Q: What is the target?

A: A darcynin family protein from Streptomycetaceae.

Q: Where does the binder, a nanobody, sit on it? Here are the sequences.

Target: MTYTILLTCDFAPSWLAFSRAERKRYRAEHVLPVFARHAGRITARFYDSESFHAEFSDLIRLETERLEHYFLLIEELRDCPLLVEGHVELRESFIAVENGYRVIPEAVLGTPTDTAARRSTDKELI

Starting binder: QVQLVESGGGLVQPGGSLRLSCAASGISLENIGRGWYRQAPGKQRELVARSYLDNTINYADSVKGRFTISRDNDKSTVYLQMNSLKPEDTAVYYCNIREYEYEPLRIPESWGQGTQVTVSS

Computed backbone of the complex, before any changes:
Amino acid sequence: MTYTILLTCDFAPSWLAFSRAERKRYRAEHVLPVFARHAGRITARFYDSESFHAEFSDLIRLETERLEHYFLLIEELRDCPLLVEGHVELRESFIAVENGYRVIPEAVLGTPTDTAARRSTDKELI
Amino acid sequence: QVQLVESGGGLVQPGGSLRLSCAASGISLENIGRGWYRQAPGKQRELVARSYLDNTINYADSVKGRFTISRDNDKSTVYLQMNSLKPEDTAVYYCNIREYEYEPLRIPESWGQGTQVTVSS
Repeated sequence: MTYTILLTCDFAPSWLAFSRAERKRYRAEHVLPVFARHAGRITARFYDSESFHAEFSDLIRLETERLEHYFLLIEELRDCPLLVEGHVELRESFIAVENGYRVIPEAVLGTPTDTAARRSTDKELI
Repeated sequence: QVQLVESGGGLVQPGGSLRLSCAASGISLENIGRGWYRQAPGKQRELVARSYLDNTINYADSVKGRFTISRDNDKSTVYLQMNSLKPEDTAVYYCNIREYEYEPLRIPESWGQGTQVTVSS
């Protein structure tokens, strides 16, 4: 089963105040290595929706077979200088499974009481 | 209510050692992200060490081989053993705890007040 996660990011003024060269170096030294360490377990695609000149994507699409890989990636990102120094904030994540209304196992959603509040079947299309 | 109390900071000569302690109350250390950060005057806060849920440990390059993170579950205490201290290790050191749940962007974090470490001759 493949999970798709959409992450949205916000950029602080401090990030936009760096030069382009500084932002590229920051990404290469501190951000890309985190994703590279997970490359065999998580596929990442980076999108720019509003901040083409930020040298960092405001939308990231992740794919993984196991949510614990996503969890560990986020924990490592939260410790990298980009996030620790407050230049970028991870705002929201949306977790989806293709046709998930048929096959979501209890273990993926946590305890039964935790998952009873909201099912992934809240989408009414298709 | 989670409370974190740091201790063990102080003044030490270069090459010396200190052991920082972070006593956690109101929480079990199981399923908790445990970390140490530091901030020197005029510098940005940086990660020193973190133990992740899968028991992997991330050390900053500047401290690898000199610092060791550990814990004592019976005492609800997280430790940072600091050996071969250098003047550039001078900073306020902060304990950080993350309460792991299945929603990683919403994991609660708790911070200690910080303990000063000063390395000078």

A: Mainly on a helical surface mixing hydrophobic target residues (F71, L72, I74) with charged ones (E75, E76, R78, D79), beside strand residues L90 and E92. Numbering is sequential along each chain, not by an antibody scheme. Every structure and effect on binding here comes from computation, not experiment.

Q: I'm deciding whether to order Y52R+N58Y+E109D. Does it bind better or worse than the start?

A: Better, by prediction, so it becomes the incumbent, the design to beat. In CDR2, binder Y52 hydrogen-bonds to target D79; R52 gives that up for a salt bridge to E76, still lying against E75 and E76. A positive charge plausibly suits this acidic patch, though no substitution is tested alone. Binder Y58 makes no lasting contact, and D109 in CDR3 keeps the salt bridge to target R78.

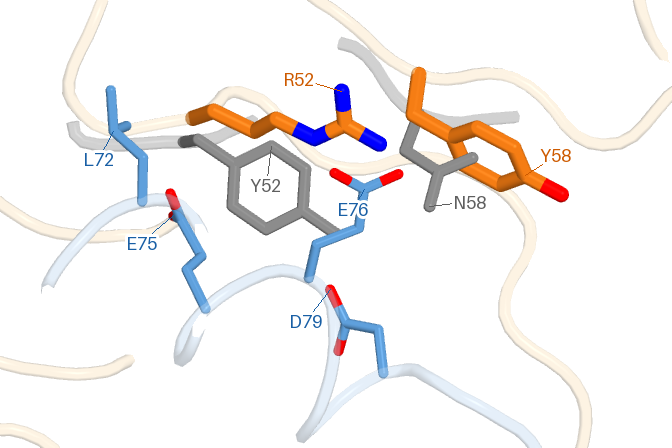
Y52R and N58Y near target E75, E76 and D79, with old side chains gray, new ones orange and target residues blue. In every panel, a dashed line is a polar contact in that particular model; the description keeps to bonds found in a majority of the models.

Q: Would one expect R34Q+Y100F+L105P to bind less well than the incumbent?

A: Yes, weaker binding is predicted. In CDR3, binder L105 nestles among target L7, I74, L90, E92 and S93, whereas proline reaches only R78, and the binder shifts. F100 lacks the hydroxyl that bonds to target E75, and position 34 in CDR1 has no steady contact either way.

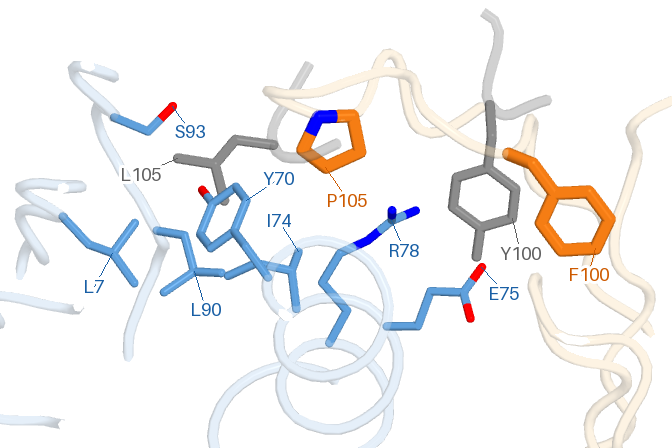
L105P and Y100F with target L7, I74, E75, R78 and L90.

Q: Does the binder do better with just Y100F+L105P?

A: No, predicted binding is worse, so R34Q isn't needed for a loss. Binder F100 rests on target F71 and E75, but P105 has no stable contact, and neighboring E103 and P104 lose touch with target Y70. Proline probably both vacates the leucine's hydrophobic patch and constrains the loop.

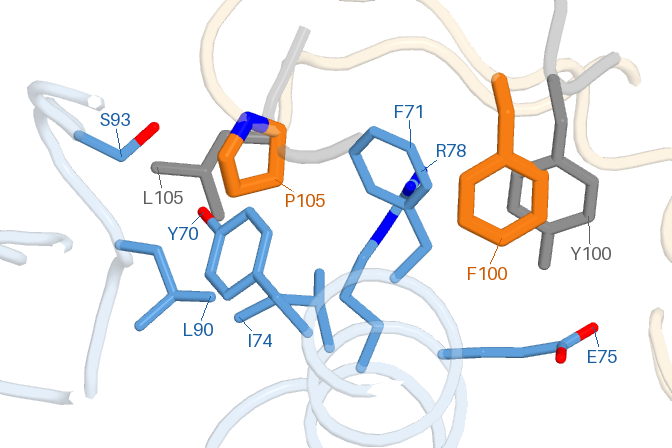
L105P and Y100F with target Y70, F71, I74, E75 and L90.

Q: True or false: R52P+D54G+Y100G is predicted to make it a weaker binder.

A: True, far weaker by prediction, with no reliable placement on the target. The mutant removes the side chains with which binder R52 pairs with target E76, D54 touches L72 and Y100 bonds to E75. Proline and glycine may also disturb the loops.

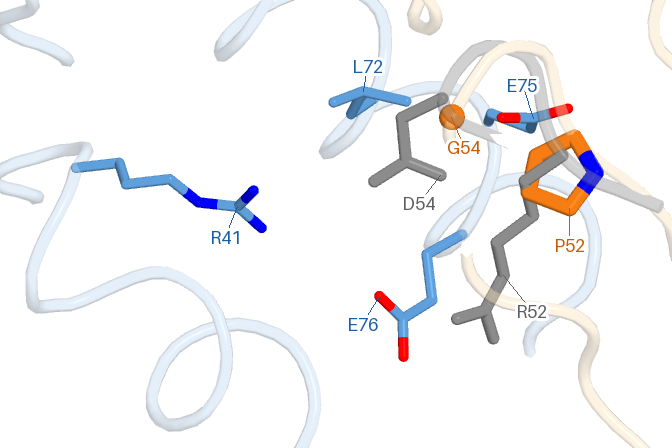
R52P and D54G laid onto the incumbent's pose near target R41, L72, E75 and E76.

Q: Were the binder to carry S51G+R52L+L105F, how would it fare?

A: Likely far worse than the incumbent, again without a trustworthy docking position. Binder S51 only grazes target E75, but leucine at 52 cannot pair with E76, and phenylalanine may be too bulky for L105's niche by target I74 and L90. The blame can't be divided.

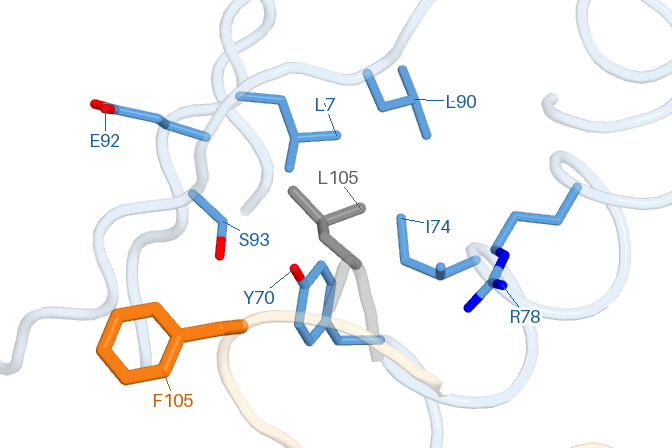
L105F laid onto the incumbent's pose among target L7, I74, L90 and E92.

Q: Is I32T+Y100F worse at binding than the incumbent?

A: No, it's predicted to be better and becomes the incumbent. Binder F100 leaves target E75 for L67, E68 and F71, a more hydrophobic setting that should suit a plain aromatic ring. Binder R50 gains a salt bridge to E75, while T32 in CDR1, like the isoleucine, stays off the interface. This points to L105P as the trouble in the earlier F100 mutants, although T32 could contribute here.

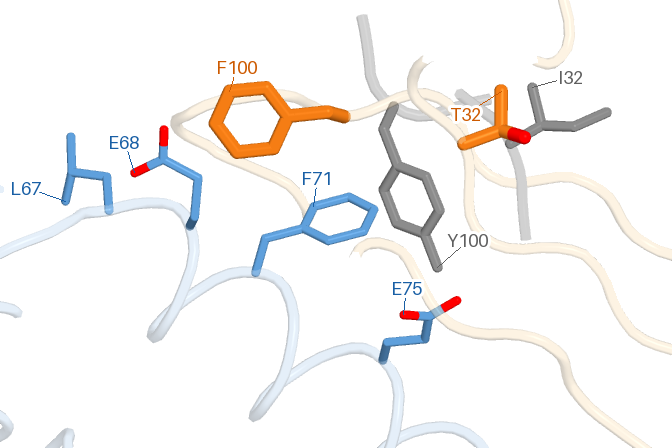
Y100F and I32T with target L67, E68, F71 and E75.

Q: Should I expect better or worse binding if I order E103W+I107R?

A: Worse; predicted binding drops. In CDR3, W103 adds target L67 to the glutamate's contact with I95, and R107 retains a backbone hydrogen bond to target R78. But the binder moves, and its R50 loses the bridge to E75. The added bulk may cost more than it gains.

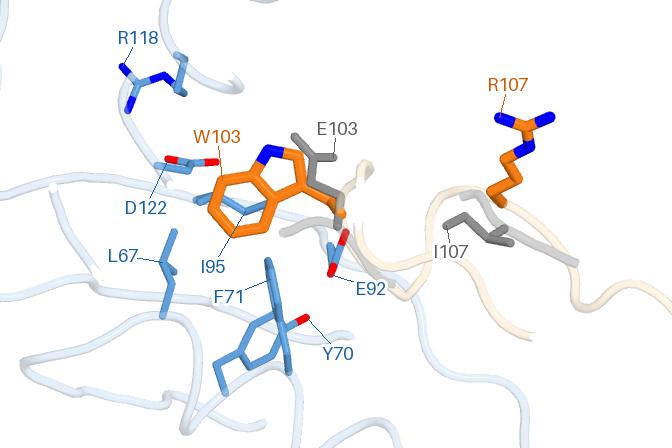
E103W and I107R with target L67, Y70, F71, E92 and I95.

Q: Is E101N+I107V expected to bind less well than the incumbent?

A: No, better binding is predicted, and both substitutions carry forward. Binder position 101 just brushes target F71 before and after, and V107 loses the backbone bond to R78, while binder R52 regains contact with E76. The contacts don't explain the gain well; shedding a negative charge near an acidic surface might help.

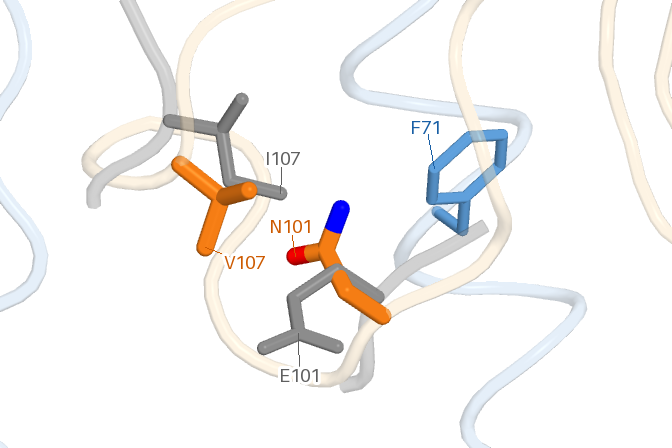
E101N and I107V with target F71.

Q: Does it bind better with F100Y+P104S?

A: No, far worse in the prediction. Binder P104 fits against target Y70, F71 and I74, its backbone bonded to R78; serine merely skims F94. Y100 returns to target E75, the binder shifts, and its L105 loses I74 and L90. Proline probably supplies both a nonpolar surface and the loop shape that seats L105.

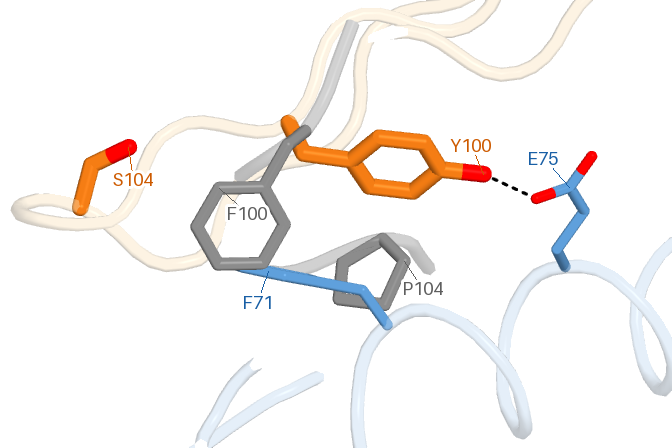
P104S and F100Y near target F71 and E75, with the old binder laid onto the new pose.

Q: True or false: D54Q+F100V weakens predicted binding.

A: True, the predicted loss is large, and no convincing complex emerges. In the incumbent, binder D54 forms a salt bridge with target R41 and touches L72. Glutamine lacks that charge, and valine is probably too short to span target L67, E68 and F71 as F100 does.

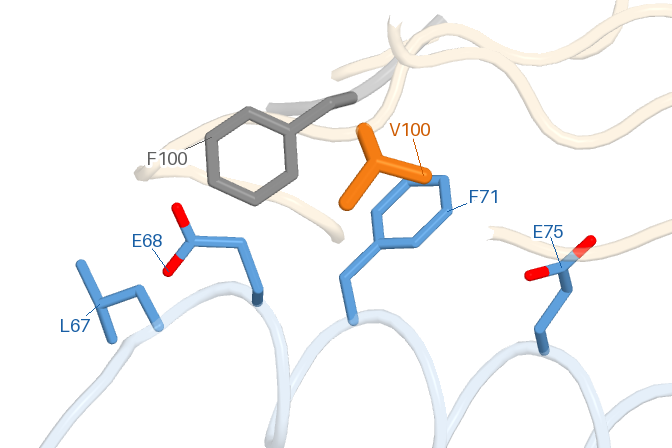
F100V laid onto the incumbent's pose beside target L67, E68, F71 and E75.

Q: How would the binder fare carrying P104Y+D109E?

A: Likely worse than the incumbent. Neither new residue holds a contact, so binder 104 loses target Y70, F71 and I74, and 109 loses its bridge to R78 as the binder shifts. Glutamate makes that bridge in the starting design, so the bulky tyrosine is the likelier cause.

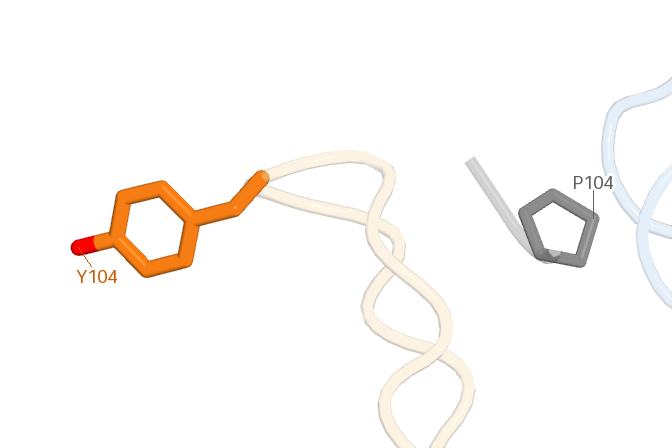
P104Y with the old binder laid onto the new pose, where no target residue is close enough to draw.

Q: Is D54E+N101R+Y102E worse at binding?

A: Yes, far worse by prediction, and its position on the target is uncertain. Binder Y102 lies on target L67, a poor partner for a charged glutamate. E54 keeps its charge but may be too long for the pairing with target R41, and R101 adds bulk near F71. Any of these could be responsible.

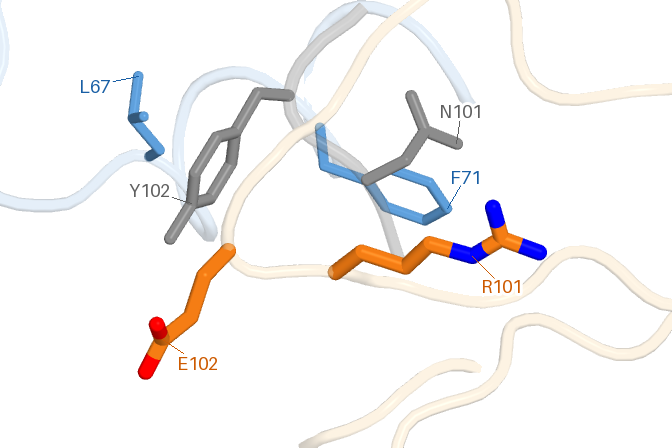
Y102E and N101R laid onto the incumbent's pose near target L67 and F71.

Q: I'm weighing an order for L53R+Y102L+P104M. Better or worse?

A: Much worse, as modelled. In CDR2, binder L53 covers target E68, F71 and L72; arginine keeps only F71 of these, adding a backbone bond to E75. L102 moves from target L67 to F71, and M104 finds no steady partner, suggesting that hydrophobicity alone can't replace proline's shape.

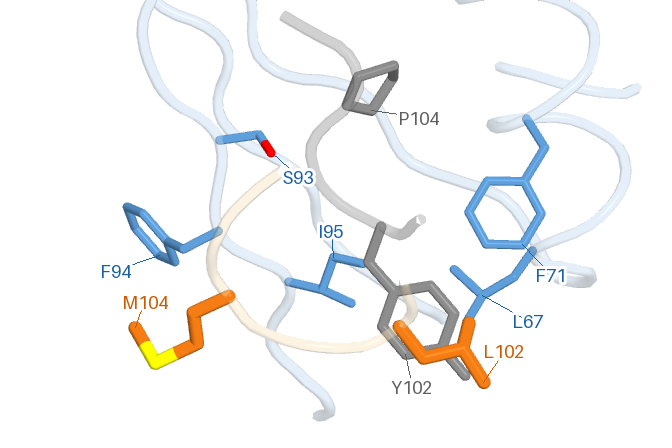
P104M and Y102L near target L67, F71, S93, F94 and I95, with the old binder laid onto the new pose.

Q: Would one expect R52T+L105V to bind less well?

A: Yes, the prediction is for weaker binding. Binder T52 touches target E75 but, unlike arginine, misses E76. V105 still meets target I74 and L90, but loses R91 and trades its backbone bond to E92 for one to R78. Both shorter side chains probably fill the interface less well.

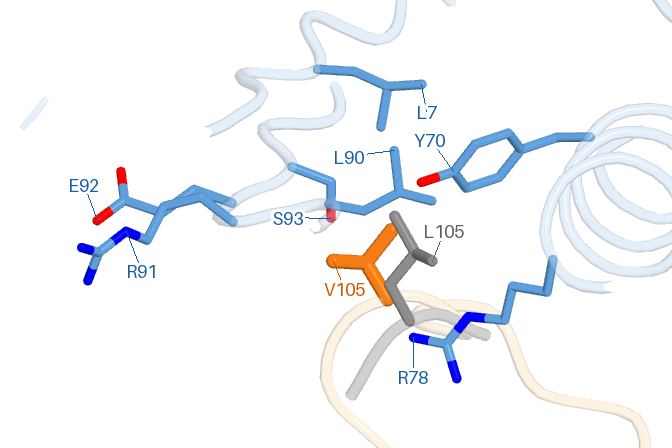
L105V among target L7, R78, L90, R91, E92 and S93.

Q: Does the binder do better with N101Q+E103L?

A: No, it's predicted to be far worse. Binder Q101 grazes target F71 as asparagine does, and L103 removes a like-charge approach to target E92 without gaining a contact. Elsewhere, binder D54 loses its bridge to target R41, and Y37 no longer rests on D79. The local contacts don't account for so large a drop.

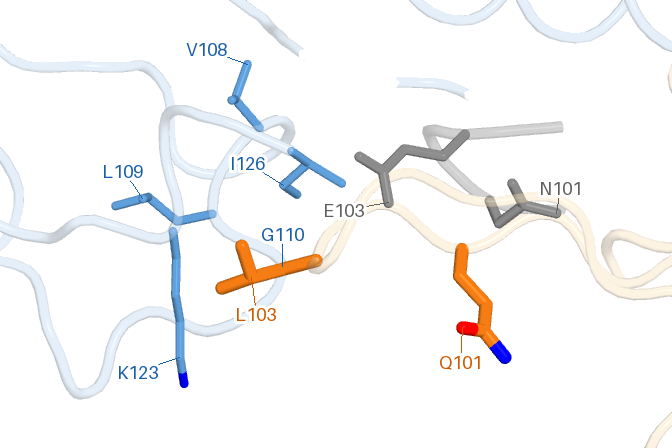
E103L and N101Q with target V108, L109, G110, K123 and I126, the old binder laid onto the new pose.

Q: Which design comes out best overall?

A: The one carrying I32T+Y52R+N58Y+Y100F+E101N+I107V+E109D. It is predicted to bind far better than the start, with moderate confidence in the modelled interface.

Final binder: QVQLVESGGGLVQPGGSLRLSCAASGISLENTGRGWYRQAPGKQRELVARSRLDNTIYYADSVKGRFTISRDNDKSTVYLQMNSLKPEDTAVYYCNIREFNYEPLRVPDSWGQGTQVTVSS

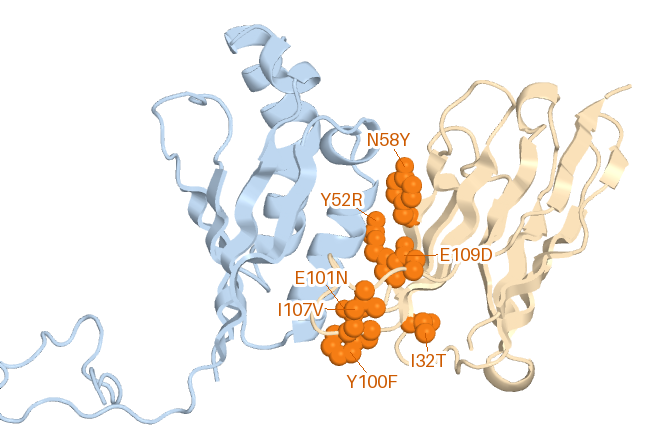
The final complex, target pale blue and binder pale orange, with side chains that differ from the start as orange spheres.

Q: What does this target want from a binder?

A: The predictions favor well-fitted hydrophobic side chains: binder F100 on target L67 and F71, Y102 on L67, L53 on F71 and L72, P104 against Y70, F71 and I74, and L105 by I74 and L90. Around these they favor complementary charges, with binder R50, R52 and R98 facing target E75, E76 and D79, and binder D54 and D109 pairing with target R41 and R78.

They disfavor mutants that replace P104 or L105, shorten R52, alter D54, strip the ring from 100 or 102, or put a large hydrophobic residue at 103. Since substitutions always come in groups, each preference for a single position remains an inference.